# Side-chain chemistry in a minibinder against a Rhizobium MmcQ/YjbR protein

This site posed a problem of mixed chemistry: a binder had to cover aromatic rings and prolines while also satisfying the polar groups beside them. The target was an MmcQ/YjbR family DNA-binding protein from Rhizobium, and the binder was a 92-residue minibinder. All structures and binding changes described here were computed rather than measured.

Target sequence: MTDEDLISLALCLPEAAENSHFGTRDFRVRGKIFMTLPGPDFCVVKLTPDQQQMALATMPGDIMAVPGGWGLKGFARLFHHDADHETIRSLVQRAWRNVAPKSMALPEGSAPCRLRRSAANRPHNPRNRRARHHSR

Starting binder: GYKFRDDRGEEVSLEEFIFYLLNAYPGDPAAAIREFRRRVRGEDISREDKRRVVRRFEMYLRSMREQGYPPELIREFREELEKLKRFLFFSQ

Here is the predicted structure of the unmutated complex.
């Protein structure tokens, strides 16, 4: 899944909005981060510890825990360029669900939302030219 | 006490601040420690928050070792963390 496809998937979720921290793109619902895009090779998704453990067991080549205490809380690096698209969709939706208010429903059985052509018609943010990362 | 703020000046928790820094430098985690020290230079941080910061970076270092990070990255992170400890606690 390309970065553009991943971003579209995240922004289609109810009340999802893009923001940033220290030049790194993040994706929030009601001000709370459910996904970040820190490196060229992976995104970070806010899973629960149980969801993370299941993903590590079933797809060990596509996911790893974020180092430190955040990994213990369920944050995970997802190598989305190589992972199965339906798996990525499921994990991003679960991350959104974990963070969004319980009253906010995910549209059942709906087709992916149709994003307006915003990315195609706007220049890229120059802040995305940061140094490459070498983390696994 | 000192208020941690993101790069736009909005107040964030200590845990969010550390996460944001580490998330911004995933290939150079020692840079996150250097940026922390730079941003808090001259600020009056509570003793409890100083201990919490060090604990968060120590947990990250342990995970780097367990996950098999390159030895040079582990060494650089450890060295910067020791400098941060001296900076935070030496001037009391």
């Amino acid at each position: 899944m390309t970065d553009e496809d991943l971003i579209s998937l995240a922004l289609c979720l109810p009340e999802a909005a893009e923001n940033s921290h220290f030049g790194t793109r993040d994706f929030r619902v009601r001000g709370k981060i459910f996904m970040t895009l820190p490196g060229p090779d992976f995104c970070v998704v806010k899973l629960t510890p149980d969801q993370q453990q299941m993903a590590l067991a079933t797809m060990p080549g596509d996911i790893m825990a974020v180092p430190g205490g955040w990994g213990l809380k369920g944050f995970a690096r997802l190598f989305h360029h190589d992972a199965d698209h339906e798996t990525i969709r499921s994990l991003v939706q679960r991350a959104w669900r974990n963070v969004a208010p319980k009253s906010m429903a995910l549209p059942e059985g709906s087709a992916p939302c149709r994003l307006r052509r915003s990315a195609a018609n706007r220049p890229h943010n120059p802040r995305n030219r940061r140094a490459r990362h070498h983390s696994r | 006490g000192y208020k941690f703020r993101d790069d736009r000046g909005e107040e964030v928790s200590l845990e969010e601040f550390i996460f944001y820094l580490l998330n911004a430098y995933p290939g150079d985690p020692a840079a996150a420690i250097r940026e922390f020290r730079r941003r808090v230079r001259g600020e009056d941080i509570s003793r409890e928050d100083k201990r919490r910061v060090v604990r968060r970076f120590e947990m990250y270092l342990r995970s780097m070792r367990e996950q098999g990070y390159p030895p040079e990255l582990i060494r650089e992170f450890r060295e910067e963390l020791e400098k941060l400890k001296r900076f935070l606690f030496f001037s009391q």

In the starting model, the binder's first helix lay against the target's His21, Phe22 and Trp70. The loop before it reached the target's Asn19 to Phe22, and the third helix covered the target's Pro67 to Trp70. Each candidate carried one change and was compared with the parent, meaning the best design up to that point.

## 1. R8S

R8S was a predicted loss for binding. Arg8, in the binder's early loop, had hydrogen bonded to the target's Asn19 and Ser20. Serine, probably too short to reach them, made no stable contact. A new salt bridge between binder Asp6 and target Arg28 did not compensate.

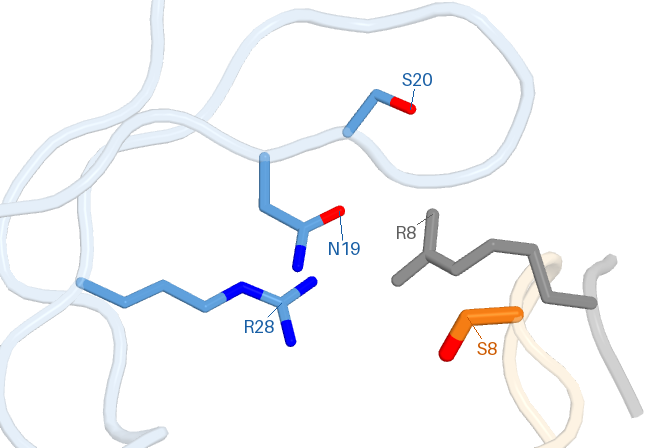
R8S near the target's Asn19, Ser20 and Arg28, with the old side chain gray, the new one orange and target residues blue. Only one of the repeated predictions is pictured each time, with dashes for its possible hydrogen bonds; only those that persist from model to model count as bonds in the text.

## 2. D7L

With D7L, the binder was predicted to bind much less tightly. Its loop residue Asp7 had rested against the target's His21 and Phe22 and hydrogen bonded to the Phe22 backbone. Leucine kept only the packing on Phe22, suggesting that a greasy contact could not replace the polar one.

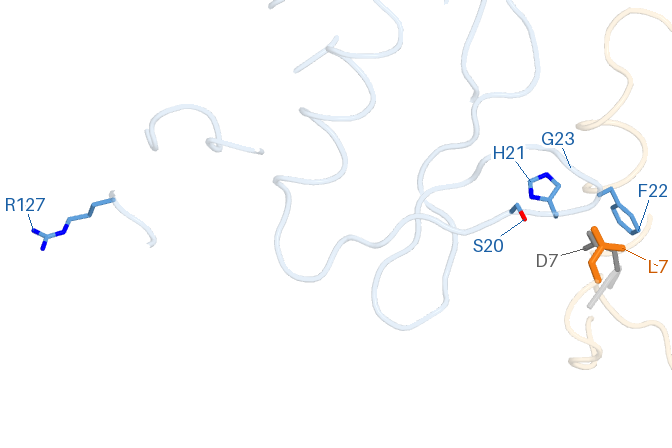
D7L beside the target's Ser20, His21, Phe22 and Gly23.

## 3. Y20S

When Y20S was introduced, the modelled complex was far weaker. Tyr20, on the binder's first helix, had spanned the target's His21, Phe22 and Ile33. Serine still touched the first two but missed Ile33, probably leaving that hydrophobic surface poorly covered.

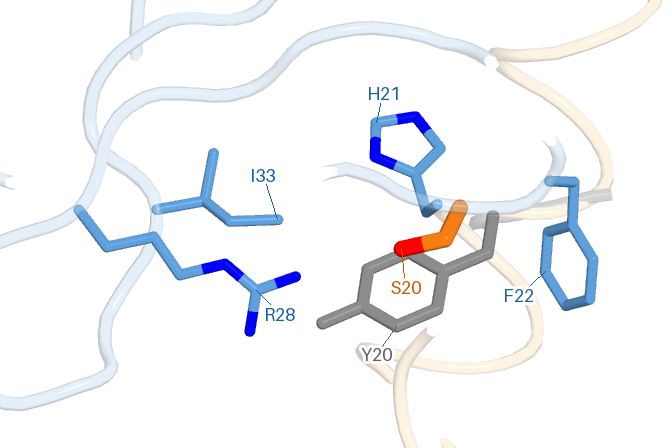
Y20S with the target's His21, Phe22, Arg28 and Ile33.

## 4. D7Y

Carrying D7Y, the binder was severely impaired in predicted binding. The variant could not be placed reliably on the target, so its contacts were unknown. A bulky ring was plausibly a poor substitute for the small carboxylate that had met the backbone of target Phe22.

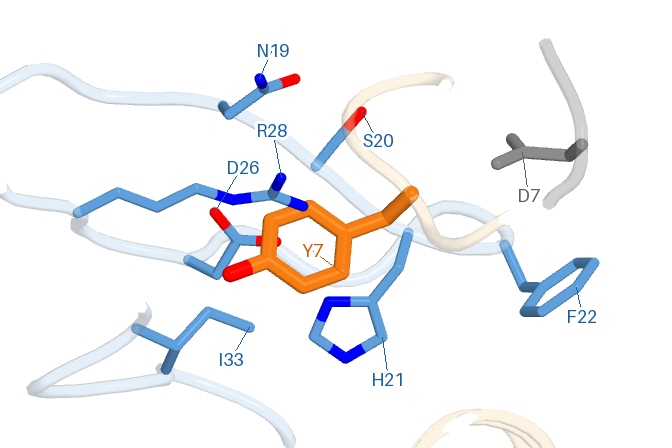
D7Y laid onto the parent's pose, near the target's Asn19 to Phe22.

## 5. D7P

D7P sharply weakened predicted binding, and the placement of the binder was uncertain. Proline restricts a loop's shape and has no side-chain hydrogen-bonding group. Like leucine and tyrosine, it removed the carboxylate, which may have been the common cause.

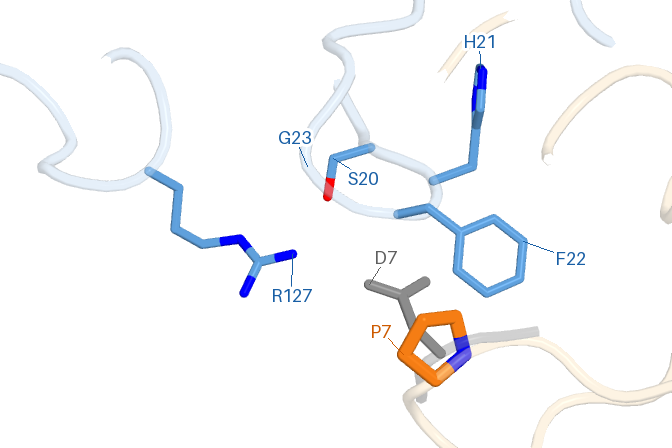
D7P laid onto the parent's pose, near the target's Ser20 to Gly23.

## 6. L22V

L22V came out as a loss in computed binding. Both side chains packed against the target's Trp70 from the binder's first helix, so the contacts alone did not explain it. Valine is shorter and less favorable in helices, and either property could have mattered.

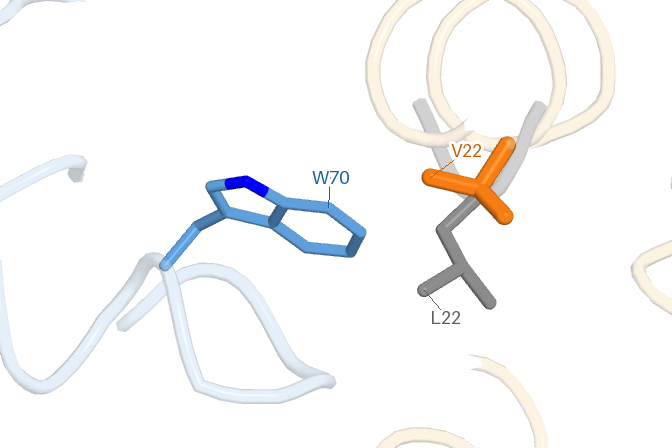
L22V against the target's Trp70.

## 7. N23D

With N23D, the binder was expected to hold the target more tightly. Asn23, on the binder's first helix, had hydrogen bonded to the target's His21 and Thr36 and touched Pro38. Aspartate kept all of this and also packed against His21 and Thr36. A carboxylate of nearly the same size may have been a better acceptor for the histidine and hydroxyl groups. Binder Glu76 also gained a salt bridge to target Arg130. This candidate became the parent.

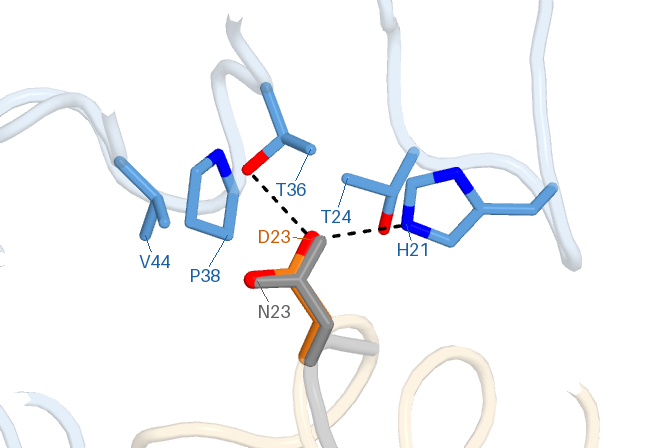
N23D among the target's His21, Thr24, Thr36, Pro38 and Val44.

## 8. Y69A

When Y69A was introduced, predicted binding was about the same. Tyr69, in the loop after the binder's third helix, had packed on the target's Pro67 and hydrogen bonded to Arg77. Alanine did neither, so those contacts seemed dispensable. The parent was kept.

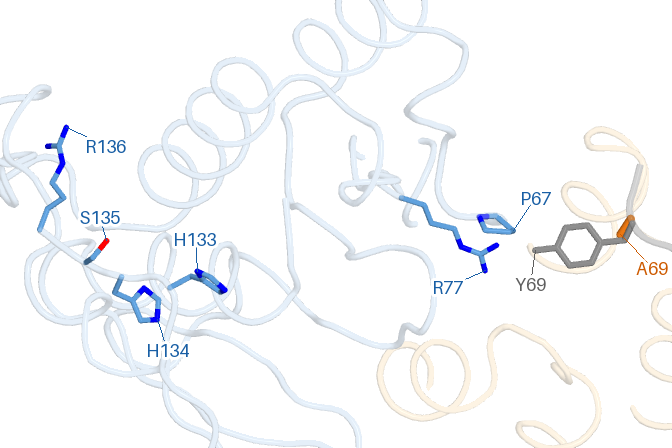
Y69A near the target's Pro67, Arg77 and His134.

## 9. D23A

Carrying D23A, the binder fell far below the parent in predicted binding. Alanine lost the hydrogen bonds to the target's His21 and Thr36 and only grazed Pro38. Both polar groups were probably left without a good partner.

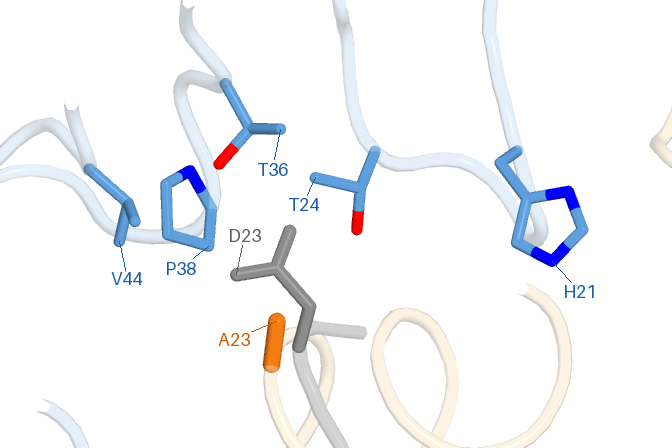
D23A facing the target's His21, Thr36 and Pro38.

## 10. Y69M

Y69M left computed binding essentially unchanged and was not adopted. Methionine kept the packing on target Pro67 but not the hydrogen bond to Arg77, consistent with a tolerant position. The salt bridge from binder Glu76 to target Arg130 also vanished at no evident cost, so it was unlikely to explain the gain from N23D.

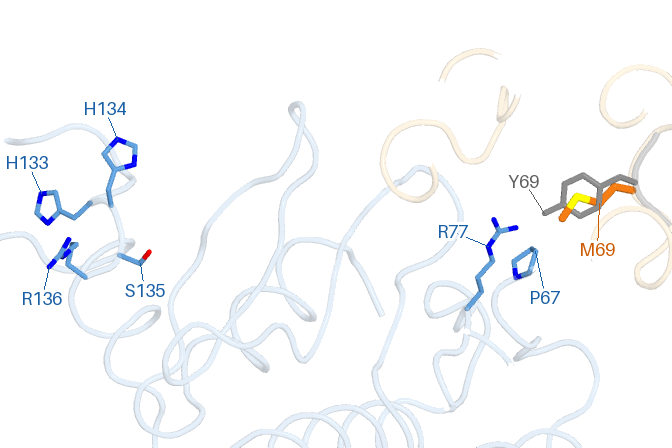
Y69M near the target's Pro67, Arg77 and His134.

## 11. D23Q

D23Q was a predicted loss, though a smaller one than D23A. Glutamine kept the hydrogen bond to the target's Thr36 and the packing on Pro38, but lost His21. The longer, neutral side chain apparently could not serve both polar partners at once.

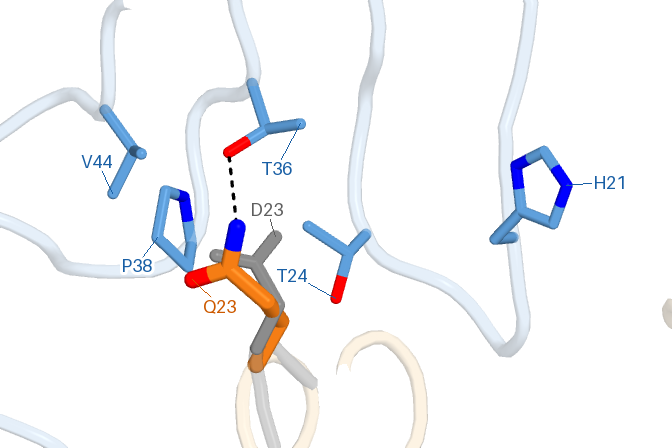
D23Q facing the target's His21, Thr36 and Pro38.

## 12. Q67R

With Q67R, the modelled binder held the target about as tightly as the parent, which stayed in place. From the binder's third helix, both glutamine and arginine hydrogen bonded to the backbone of target Ala65, suggesting that either long donor would serve. Arginine also packed on target Pro67, while binder Tyr69 lost its packing there.

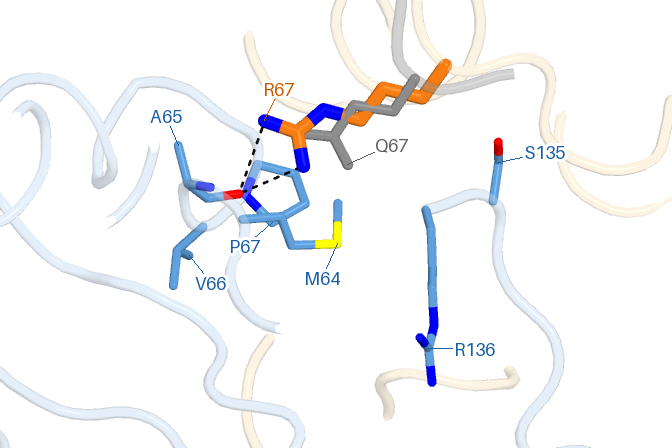
Q67R alongside the target's Met64 to Pro67.

## 13. Y20M

When Y20M was introduced, the complex was predicted to be about as tight as before. Methionine reached the target's His21, Phe22 and Ile33, just as tyrosine had. Together with the serine result, this suggested that hydrophobic reach mattered more than an aromatic ring. Tyr20 was retained.

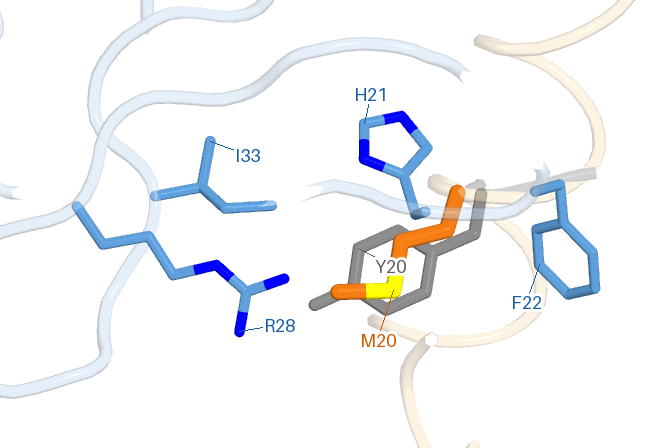
Y20M with the target's His21, Phe22, Arg28 and Ile33.

## 14. R8L

Carrying R8L, the binder was greatly impaired in predicted binding. In this parent, Arg8 had hydrogen bonded to target Asn19. Leucine found no lasting contact, and the binder shifted on the target. As with serine, losing a long hydrogen-bond donor was the likely cause.

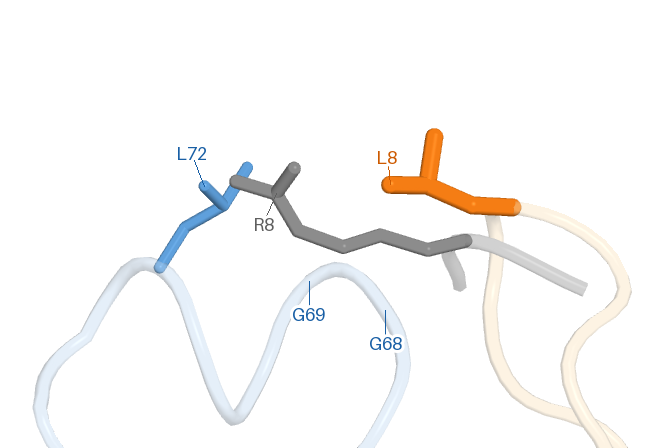
R8L with the old binder laid onto the new pose, showing the target's Gly68, Gly69 and Leu72.

## 15. A24Y

A24Y greatly weakened modelled binding. Ala24, on the binder's first helix, had only brushed the target's His21, Phe22 and Thr24. Tyrosine packed against the target's Phe22 and Gly23, but binder Pro26 lost its contact with target Pro38. The ring may have been too large to let the helix settle.

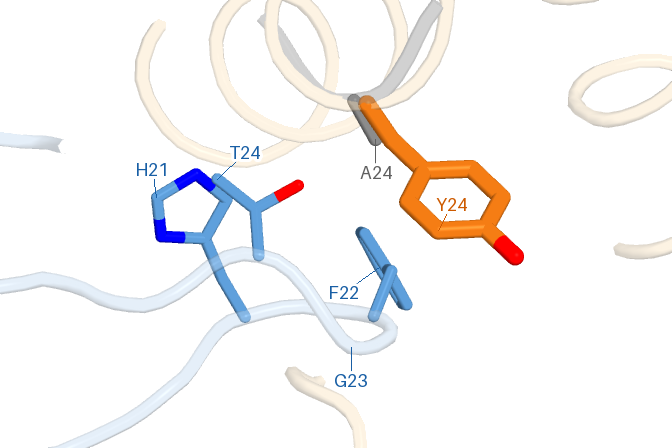
A24Y against the target's His21, Phe22, Gly23 and Thr24.

## 16. F19Y

F19Y was predicted to be roughly binding-neutral and was not carried forward. On the binder's first helix, either ring packed against the target's Trp70 and Phe75. The added hydroxyl was apparently tolerated but found no hydrogen-bond partner on the target.

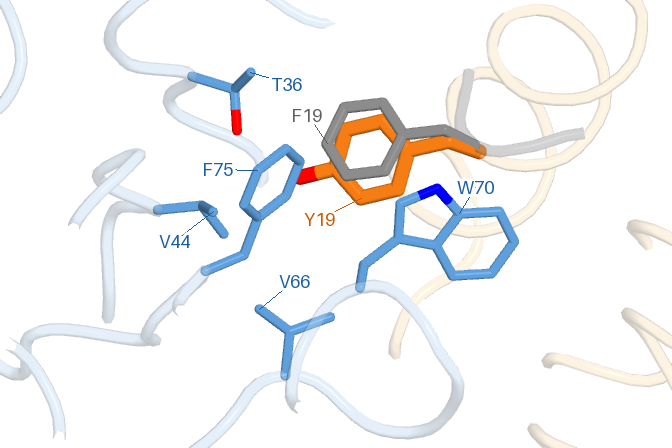
F19Y near the target's Thr36, Val44, Val66, Trp70 and Phe75.

## 17. D23P

With D23P, the binder was expected to bind far less tightly, and no dependable pose emerged. Proline could not supply the hydrogen bonds to the target's His21 and Thr36, and it may also have distorted the binder's first helix.

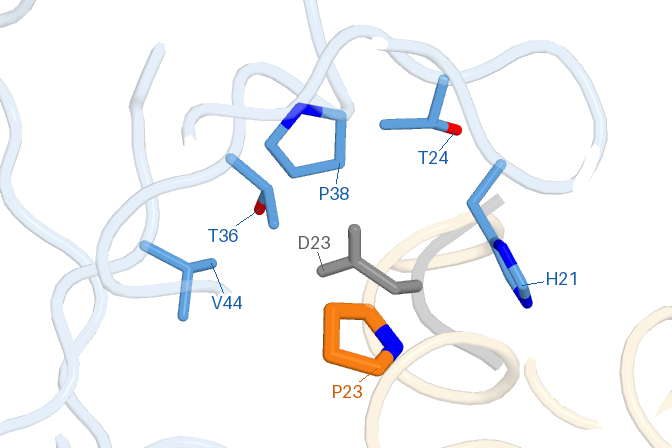
D23P near the target's His21, Thr36 and Pro38.

## 18. D28N

When D28N was introduced, computed binding was little different, and the parent was kept. Neither side chain at this binder loop position made a persistent target contact, so removing the charge probably had little bearing on the interface.

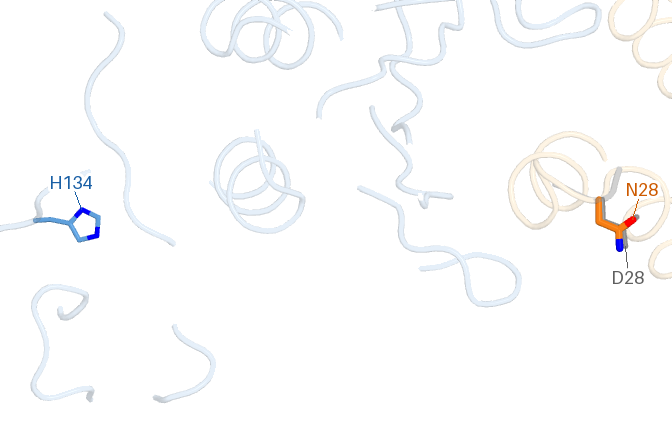
D28N with the target's His134.

## 19. R8K

Carrying R8K, the binder was improved in predicted binding. Where the parent's Arg8 had hydrogen bonded only to target Asn19, lysine reached Asn19 and both the side chain and backbone of Ser20. Its compact amine, still long in reach and positively charged, may have fitted those acceptors better. An unfavorable approach between binder Arg56 and target Lys73 also disappeared, though that had happened with F19Y without benefit. The change was kept.

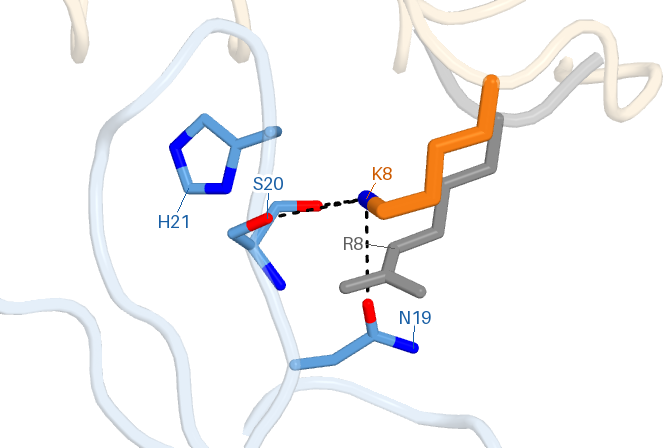
R8K with the target's Asn19, Ser20 and His21.

## What the predictions favored at this site

The best design was R8K/N23D. Its predicted binding was far better than the starting binder's, and its interface was modelled with confidence.

Final binder: GYKFRDDKGEEVSLEEFIFYLLDAYPGDPAAAIREFRRRVRGEDISREDKRRVVRRFEMYLRSMREQGYPPELIREFREELEKLKRFLFFSQ

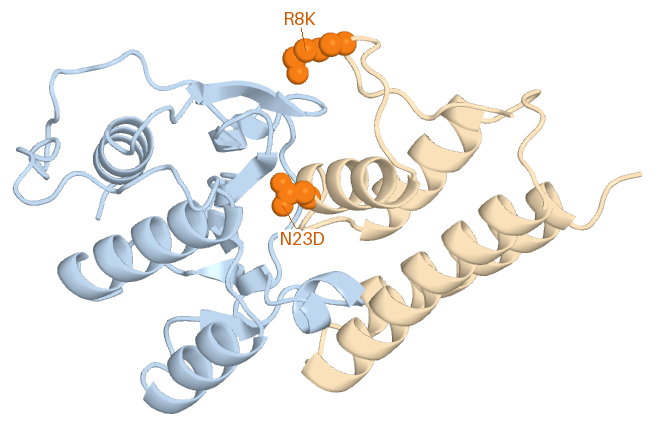
The final complex, with the target pale blue, the binder pale orange and the changed side chains at positions 8 and 23 as orange spheres.

The predictions favored three well-matched polar side chains on the binder. Position 7 needed aspartate, among the residues tried, at the backbone of target Phe22. Position 8 called for a long, positive donor toward the target's Asn19 and Ser20, preferably lysine. Position 23 called for a short acceptor bridging the target's His21 and Thr36, preferably aspartate.

Around these, the models favored hydrophobic cover: tyrosine or methionine at binder position 20 to reach target Ile33, phenylalanine or tyrosine at 19 against target Trp70 and Phe75, and leucine at 22 against Trp70. Binder Phe17 and Leu21 on target Phe22, and binder Ile18 on target Trp70, added further cover but were never varied. Binder positions 28, 67 and 69 tolerated the changes tried.

The predictions argued against nonpolar residues at binder positions 7, 8 and 23, proline included at 7 and 23. They also disfavored shortening the side chains at 8, 20 and 22, lengthening the one at 23, and putting a bulky ring in place of Ala24.